A nanobody against PTS sugar transporter subunit IIA

The target is subunit IIA of a phosphotransferase system (PTS) sugar transporter from Planctomycetota. The site spans helices, strands and loops, and mixes nonpolar side chains with charged ones.

Target sequence: MILTQILHPNCVKVPVENSEKEAVITELIDLLDSNGLFSDRDVALDAVLTRERTRSTGIGAGIAIPHGKCNAVKELIMAIGIAREPIEFDSVDGKPVKILIFLVSPANQTGPHIQALAAISKLMLNEEFKQKLEQAVSADEVYKLLNEIDN

Starting nanobody (VHH) sequence: EVQVVESGGGLVQPGGSLRLSCAASGFKTSGYILRMGWYRQAPGNQHERVAIIDDDGRTKYPDSVKGRFTISRDNAKNTGYLQMNSLKSEDTAVYYCATLVVSPEQELGFYWGQGTQVTVSS

Predicted complex (target, then binder):
């Protein structure tokens, strides 16, 4: 899975502006929408919020992977947010989140959606990469880090 | 819902061996466990990660157990194992299995078991 094929360079935000869980989810959905990636922003937001309310996507160690499937996109799309102020996310380890990686996928592409989630999750298990991502000071730095992994 | 259950704990003398098992259930396919790990906690101490194994077979161990503990997994059974050899009194702890799972039913989740007690005593 080549993540830089589904992450647009403008869909990285360092730092995110909001420090509340659903506000930061809305912020990153709006970032994707401002880049023209949704046919219906409210449908995409609802899909991600509904999934998150089922059970937190905070997988521990400061990482959350908010995601959803809906008909508001024609292809898999990603966004990345780095939090300067850690965000309470109801994570499995009780710790706040600093790295958010969003995935929104077409409703009929469950296979690719699961493959992307697996690739994102596996990358976040790499402690050296995670530390570099947490310390990034710009969106360009984050994108370059992912591009180095993909090549 | 995904569930994780540990077994195989018990009382053993110093120098002895135990094999712990970690059974994961509640999902349709075995290929969705990205990482299995073993953690331990003695009274008054923090959790210590003692072994992990990724879906590509890569393993990691801290120096405290390296060479004595071996983690393995059987993906067809969604089961992991921790072979513990040359056990010492300081290995006495509750041992927990943890799994990172991606599946169509659960999408993404991290699951812990209830733990199994290991006691190393003469």
């Amino acid at each position: 899975m080549i993540l830089t094929q589904i992450l647009h360079p403008n869909c990285v935000k360092v730092p995110v502006e909001n420090s509340e869980k659903e506000a930061v989810i809305t912020e990153l959905i709006d970032l994707l929408d401002s880049n023209g990636l949704f046919s219906d922003r409210d449908v995409a937001l609802d899909a991600v919020l509904t999934r998150e309310r089922t059970r937190s996507t905070g997988i521990g160690a400061g990482i959350a992977i908010p995601h959803g499937k809906c008909n508001a996109v024609k292809e898999l799309i990603m966004a990345i947010g780095i939090a300067r102020e850690p965000i309470e996310f109801d994570s499995v380890d009780g710790k706040p989140v600093k790295i958010l990686i969003f995935l929104v996928s077409p409703a009929n592409q469950t296979g690719p959606h699961i493959q992307a989630l697996a690739a994102i999750s596996k990358l976040m298990l790499n402690e050296e990469f995670k530390q570099k991502l947490e310390q990034a000071v710009s969106a360009d730095e984050v994108y370059k880090l992912l591009n180095e992994i993909d090549n | 819902e995904v569930q994780v259950v540990e077994s195989g704990g018990g009382l053993v003398q110093p120098g002895g061996s135990l094999r712990l098992s970690c059974a994961a259930s509640g999902f349709k396919t075995s290929g969705y466990i990205l990482r299995m790990g073993w953690y331990r906690q003695a009274p008054g101490n923090q959790h210590e990660r003692v072994a992990i194994i990724d879906d590509d077979g890569r393993t990691k161990y801290p120096d405290s157990v390296k060479g004595r503990f071996t983690i393995s997994r059987d993906n067809a059974k969604n089961t992991g194992y921790l072979q513990m050899n040359s056990l010492k009194s300081e290995d006495t702890a509750v041992y927990y299995c943890a799994t990172l799972v991606v599946s169509p039913e659960q999408e993404l989740g991290f699951y812990w078991g209830q733990g199994t007690q290991v006691t190393v005593s003469s």

All structures and outcomes here are computed predictions, untested by experiment. Residues are numbered sequentially along each chain, without an antibody numbering scheme. Every swap is made in the binder, and each variant is built from and compared with the current lead, initially the starting design.

1. Swapping glutamine 106 to valine in CDR3 appears inconsequential for predicted binding. The glutamine only grazes target Arg51 and Arg55, and valine grazes Arg51 alone. Neither side chain seems to contribute much, and the starting design remains the current lead.

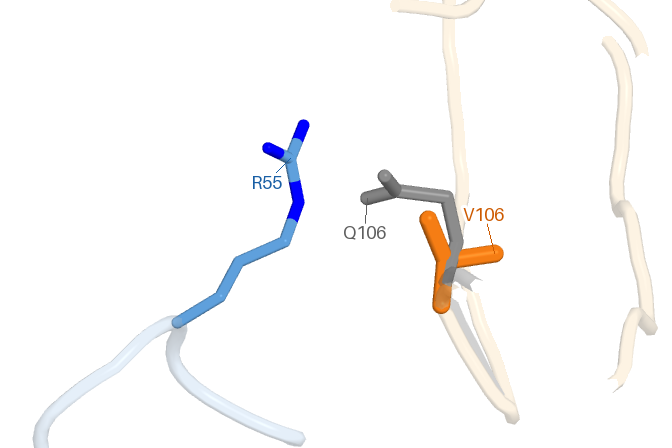
Glutamine 106 to valine, with the old side chain in gray, the new one in orange and target Arg55 in blue. Only one of the repeated predictions is pictured each time, with dashes for its possible hydrogen bonds; the text goes by what most predictions agree on, which may be fewer bonds.

2. With arginine 35 changed to valine in CDR1, the nanobody is expected to be an inferior binder. Both residues rest against target Leu125, but binder Leu100 and Leu108 lose their packing on target Leu125 and Ile59, respectively. Binder Arg58 also approaches the like charge of target Lys122. These costs may outweigh the contacts gained nearby, and arginine stays.

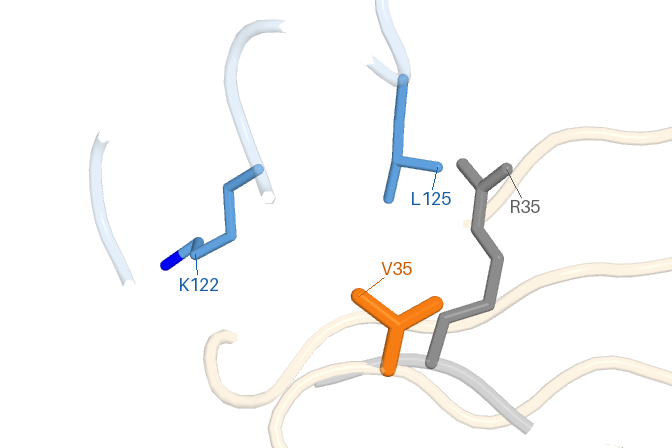
Arginine 35 to valine, beside target Lys122 and Leu125.

3. After the swap of aspartate 55 to tyrosine in CDR2, predicted affinity is far higher. A salt bridge to target Lys122 gives way to packing against both Lys122 and Leu125. The ring plausibly shields the leucine and the lysine's hydrocarbon stem from water, compensating for some packing lost elsewhere. This variant becomes the current lead.

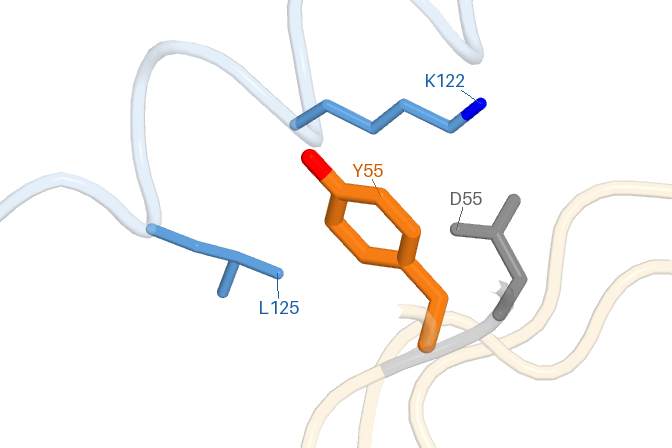
Aspartate 55 to tyrosine, beside target Lys122 and Leu125.

4. Changing valine 102 to isoleucine in CDR3 hurts predicted binding. Valine lies against target Leu117 and Ala118, and isoleucine keeps both while also reaching Ile114. The contacts do not explain the loss, and the swap is set aside.

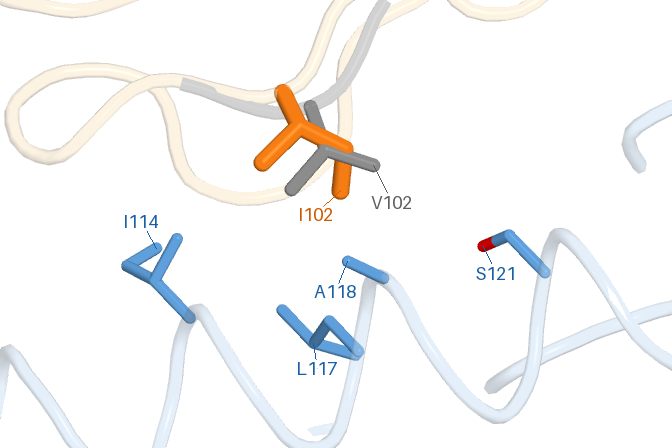
Valine 102 to isoleucine, with target Ile114, Leu117, Ala118 and Ser121.

5. For aspartate 54 to proline in CDR2, with glutamine 106 to arginine and leucine 108 to methionine in CDR3, the predicted binding outlook is strongly negative. The binder can no longer be placed reliably on the target. In the current lead, its Leu108 nestles against target Ile59, Ile65 and His67, while the other swapped residues make little contact. Disturbed packing or a proline-constrained loop could be responsible, but the effects are inseparable. None is kept.

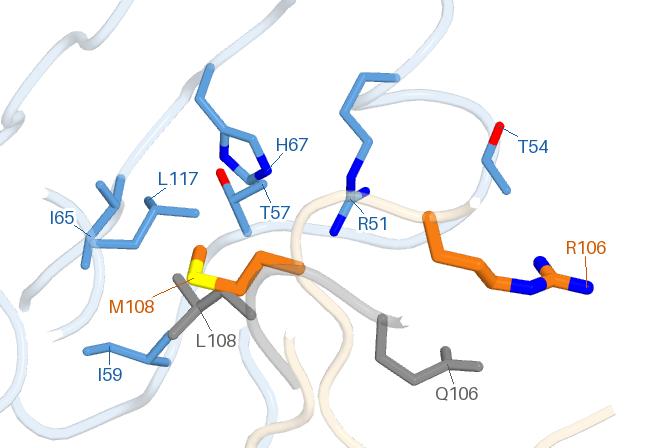
Leucine 108 to methionine and glutamine 106 to arginine, near target Arg51, Ile59, Ile65 and His67.

6. Assessed by prediction, the phenylalanine 110 to lysine variant falls far short of the current lead. The CDR3 phenylalanine covers target Val92, whereas lysine yields no dependable bound structure. A charged side chain is probably a poor partner for this nonpolar spot, and the swap is dropped.

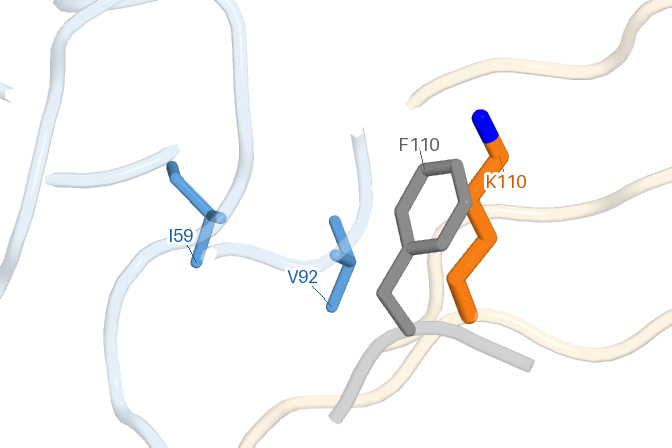
Phenylalanine 110 to lysine, with target Ile59 and Val92.

7. Combining tyrosine 32 to threonine, tyrosine 55 to arginine and phenylalanine 110 to proline appears highly detrimental to predicted binding. The binding arrangement becomes uncertain. Binder Tyr32, in CDR1, has no stable contact to lose, but the other swaps remove rings from target Lys122, Leu125 and Val92. Arginine might also repel that lysine. No single swap can be blamed, and the current lead stands.

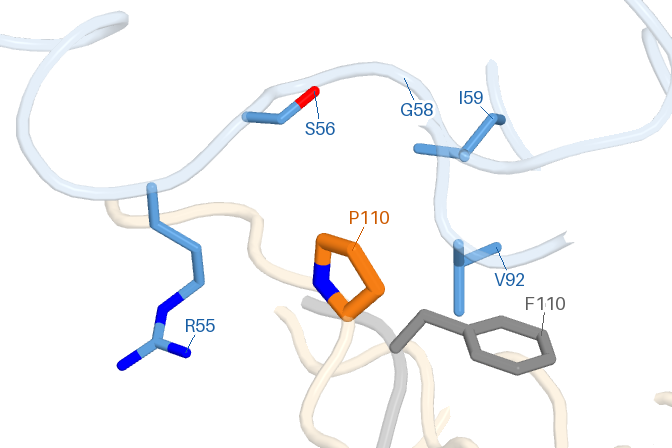
Phenylalanine 110 to proline, near target Arg55, Ile59 and Val92.

8. With glutamate 107 changed to glycine in CDR3, the nanobody is expected to be a superior binder. It gives up a salt bridge to target Arg51, a hydrogen bond to His67 and packing on Ile114, and glycine itself scarcely meets the target. However, the flanking binder residues gain backbone hydrogen bonds, Gln106 to target Arg51 and Leu108 to target His67. A small, flexible residue seems to let the main chain settle into place. The glycine is carried forward.

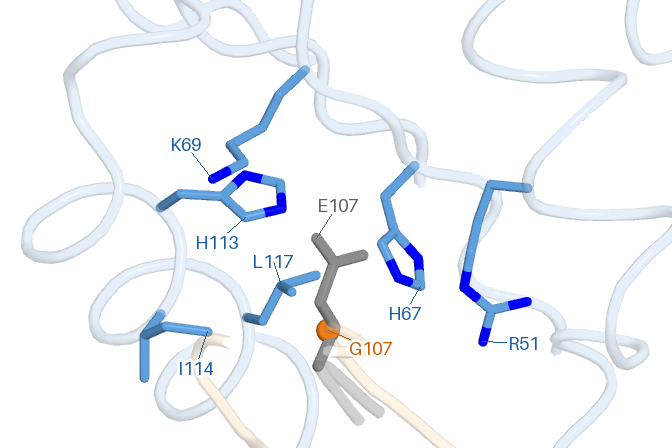
Glutamate 107 to glycine, near target Arg51, His67, Ile114 and Leu117.

9. After the swap of glutamine 106 to glutamate, computed affinity is about the same. The backbone hydrogen bond to target Arg51 persists, and a salt bridge forms with target Arg55. The cost of stripping water from the charges may cancel their attraction. Glutamine stays.

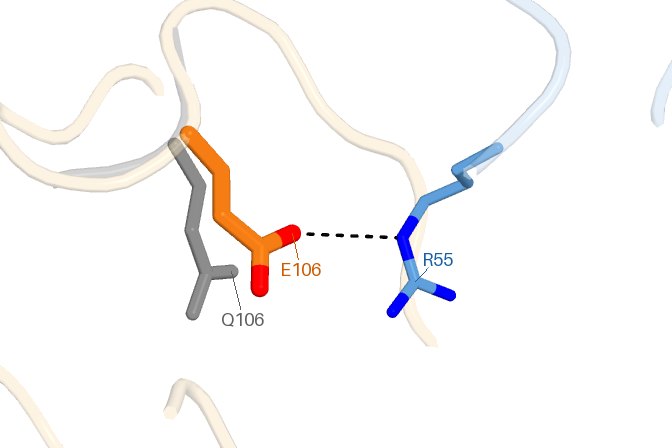
Glutamine 106 to glutamate, beside target Arg55.

10. The joint change of arginine 35 to isoleucine, lysine 60 to arginine, glycine 109 to alanine and phenylalanine 110 to proline helps predicted binding. Position 35 extends its packing from target Leu125 to Ser121 and Lys122. In CDR2, Arg60 leans on target Leu125 and hydrogen-bonds to its backbone, where lysine had no lasting contact. In CDR3, Pro110 retains target Val92 and adds Ile59 and a backbone hydrogen bond to Arg55, while binder Ala109 remains peripheral. Binder Tyr55 loses its packing. A closer fit in both regions may explain the gain, though credit cannot be divided. All four swaps enter the current lead.

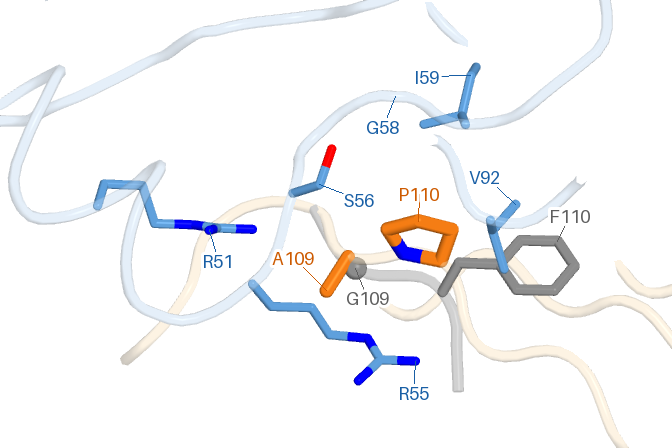
Phenylalanine 110 to proline and glycine 109 to alanine, near target Arg51, Arg55, Ile59 and Val92.

11. For arginine 60 to tyrosine, glutamine 106 to glutamate and proline 110 to glutamine, the modelled binding outlook is sharply negative. Tyrosine still touches target Leu125 but loses the hydrogen bond. Binder Gln110 keeps its nonpolar neighbors, yet trades the backbone bond with target Arg55 for a bond to the backbone of Ile59. Since glutamate alone was neutral earlier, suspicion falls on positions 60 and 110. The variant is discarded.

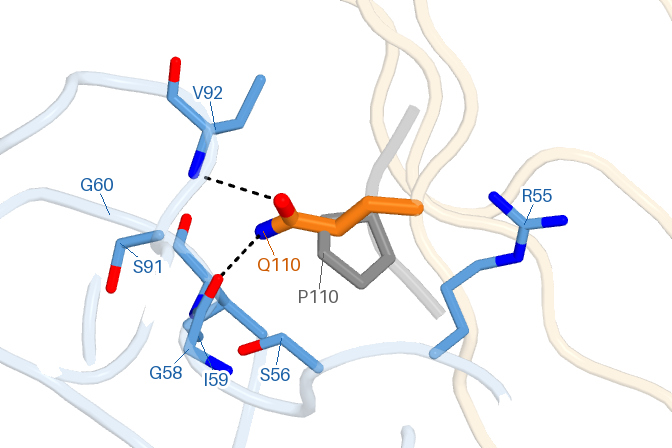
Proline 110 to glutamine, near target Arg55, Ile59 and Val92.

12. The isoleucine 35 to alanine variant is predicted to underperform the current lead. Isoleucine spans target Ser121, Lys122 and Leu125, whereas alanine merely brushes Leu125, and binder Arg60 also stops packing there. A methyl group seems too small to cover this helix face, so isoleucine stays.

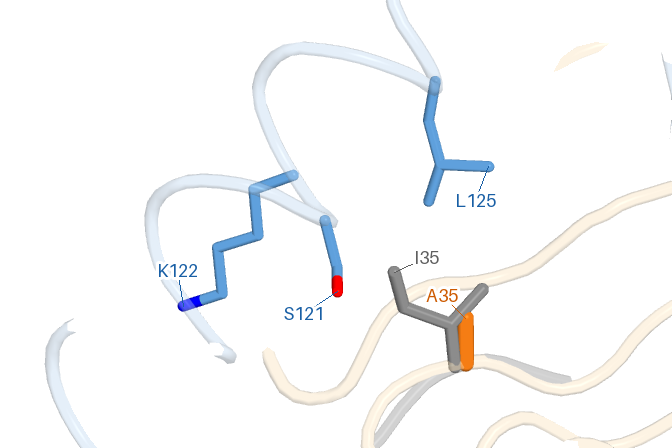
Isoleucine 35 to alanine, with target Ser121, Lys122 and Leu125.

13. Together, isoleucine 35 to valine, aspartate 56 to serine, serine 103 to threonine and leucine 108 to tyrosine appear severely detrimental to predicted binding. Tyrosine preserves the backbone bonds and reaches further, to target Leu103, Pro112 and Ile120. Valine leaves target Lys122 and Leu125 for Met124, and binder positions 56 and 103 lose faint contacts. Binder Arg60 loses its hydrogen bond, and Val102 its hold on target Ile114. The bulky ring may displace the binder, but no swap is isolated and none is retained.

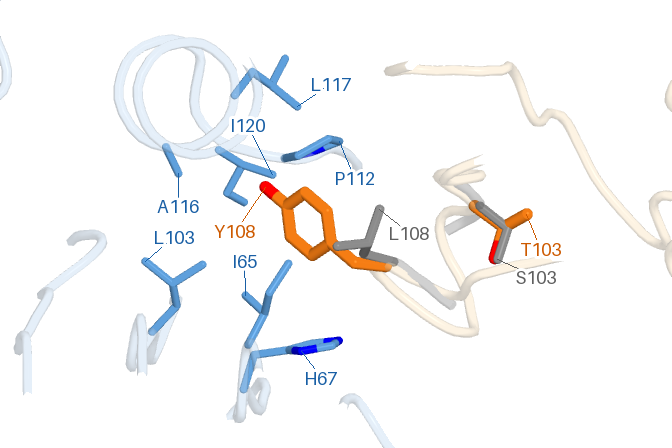
Leucine 108 to tyrosine and serine 103 to threonine, near target Ile65, His67, Leu117 and Ile120.

14. With valine 102 to phenylalanine, proline 104 to tyrosine, leucine 108 to asparagine and proline 110 to leucine installed, the nanobody is expected to be a far inferior binder. No credible complex emerges. Large rings replace the compact CDR3 residues on target Ile114, a polar amide replaces the leucine on target Ile65 and Leu117, and position 110 loses its rigidity. Any of these could spoil the fit, and the current lead is unchanged.

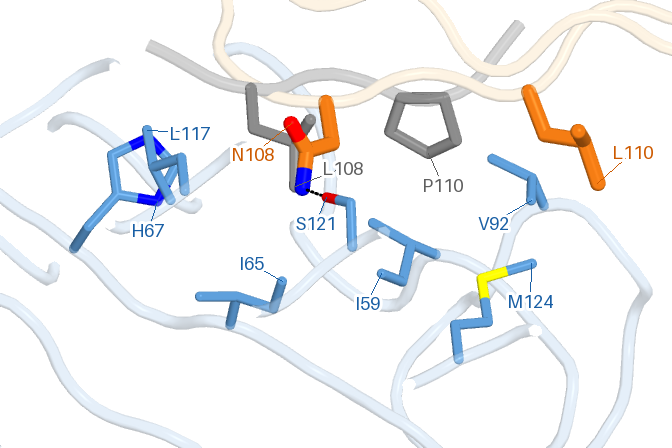
Leucine 108 to asparagine and proline 110 to leucine, near target Ile59, Ile65, Val92 and Leu117.

15. After swapping leucine 34 to serine, arginine 60 to tryptophan, glutamine 106 to leucine and tyrosine 111 to tryptophan, predicted affinity is essentially unchanged. Serine loosens the CDR1 contact with target Ala118, and position 60 lets go of target Leu125. Binder Leu106 keeps its backbone bonds and adds packing on target Arg51 and Thr54, while either ring at 111 lies against target Arg55. Gains may offset losses, and the swaps are not adopted.

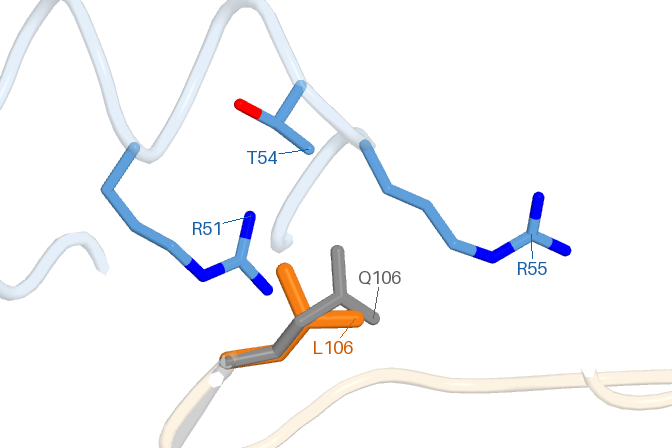
Glutamine 106 to leucine, with target Arg51, Thr54 and Arg55.

16. The combined change of lysine 28 to proline, tyrosine 55 to aspartate and valine 102 to isoleucine helps predicted binding. Position 28 in CDR1 makes no persistent contact either way. The tyrosine is by now disengaged, and aspartate restores the salt bridge to target Lys122. Isoleucine extends from target Ile114 to Leu117 and Ala118. Binder Pro104 gains a backbone hydrogen bond to target Lys69, although binder Arg60 loses its bond to Leu125. Tyrosine and valine were preferred earlier, so the surroundings probably alter what suits these positions. The three swaps are carried forward together.

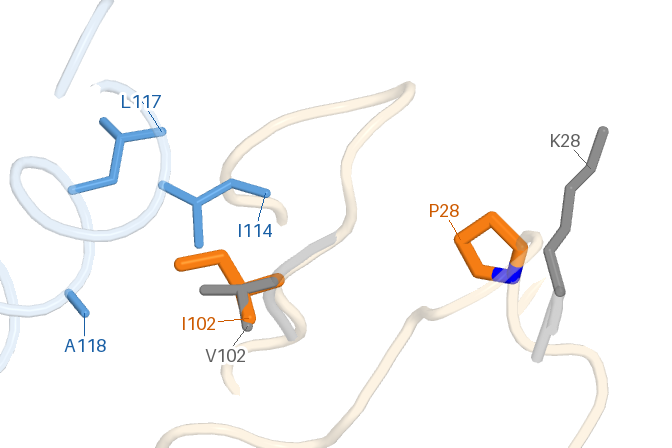
Valine 102 to isoleucine and lysine 28 to proline, with target Ile114, Leu117 and Ala118.

17. For glycine 107 to asparagine, the computed binding outlook is strongly negative. Asparagine presses against target His67 and hydrogen-bonds to His113. Meanwhile, binder Leu34, Ile35 and Pro104 lose their respective contacts with target Ala118, Ser121 and Lys69. As with glutamate, a side chain here seems to win local contacts at the expense of the wider fit. Glycine stays.

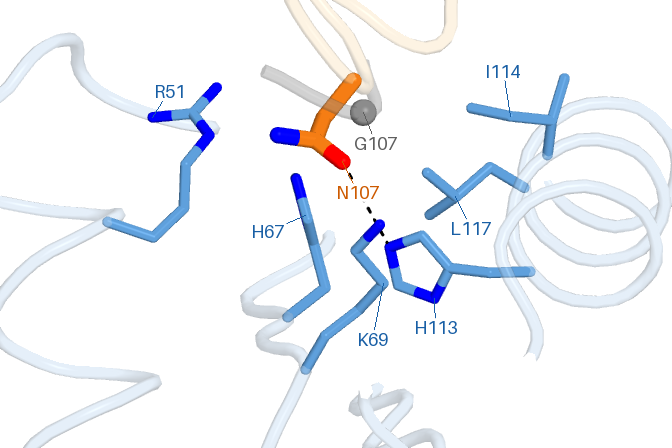
Glycine 107 to asparagine, near target His67, Lys69 and His113.

The best design overall is variant 16, predicted to bind far better than the start and with a confidently modelled interface. Its new residues are Pro28, Ile35, Arg60, Ile102, Gly107, Ala109 and Pro110.

Final sequence: EVQVVESGGGLVQPGGSLRLSCAASGFPTSGYILIMGWYRQAPGNQHERVAIIDDDGRTRYPDSVKGRFTISRDNAKNTGYLQMNSLKSEDTAVYYCATLVISPEQGLAPYWGQGTQVTVSS

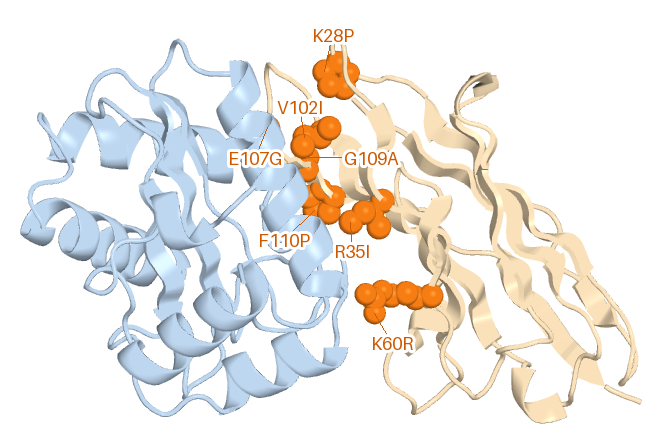
The final complex, with the target in pale blue, the binder in pale orange and side chains that differ from the start as orange spheres.

The predictions favor a CDR3 that lays its backbone against the target, with hydrogen bonds from binder positions 104, 106, 108 and 110 to target Lys69, Arg51, His67 and Arg55. Glycine at 107 seems to permit this fit, while 106 tolerates varied side chains. Binder Leu108 suits target Ile65 and Leu117, Pro110 suits target Ile59 and Val92, and an aromatic residue at 111 covers target Arg55.

Along the target helix from Ile114 to Leu125, the predictions favor branched nonpolar residues: isoleucine at binder position 35, and valine or isoleucine at 102, depending on context. Target Lys122 can be met by tyrosine at binder position 55 when the ring packs, or by CDR2 aspartates, as in the final design.

They disfavor small residues at binder position 35, glutamate or asparagine at 107, and lysine at 110. Every replacement of Leu108 also fares badly, though always alongside other swaps. An added contact seems worthwhile only when the rest of the interface stays well seated.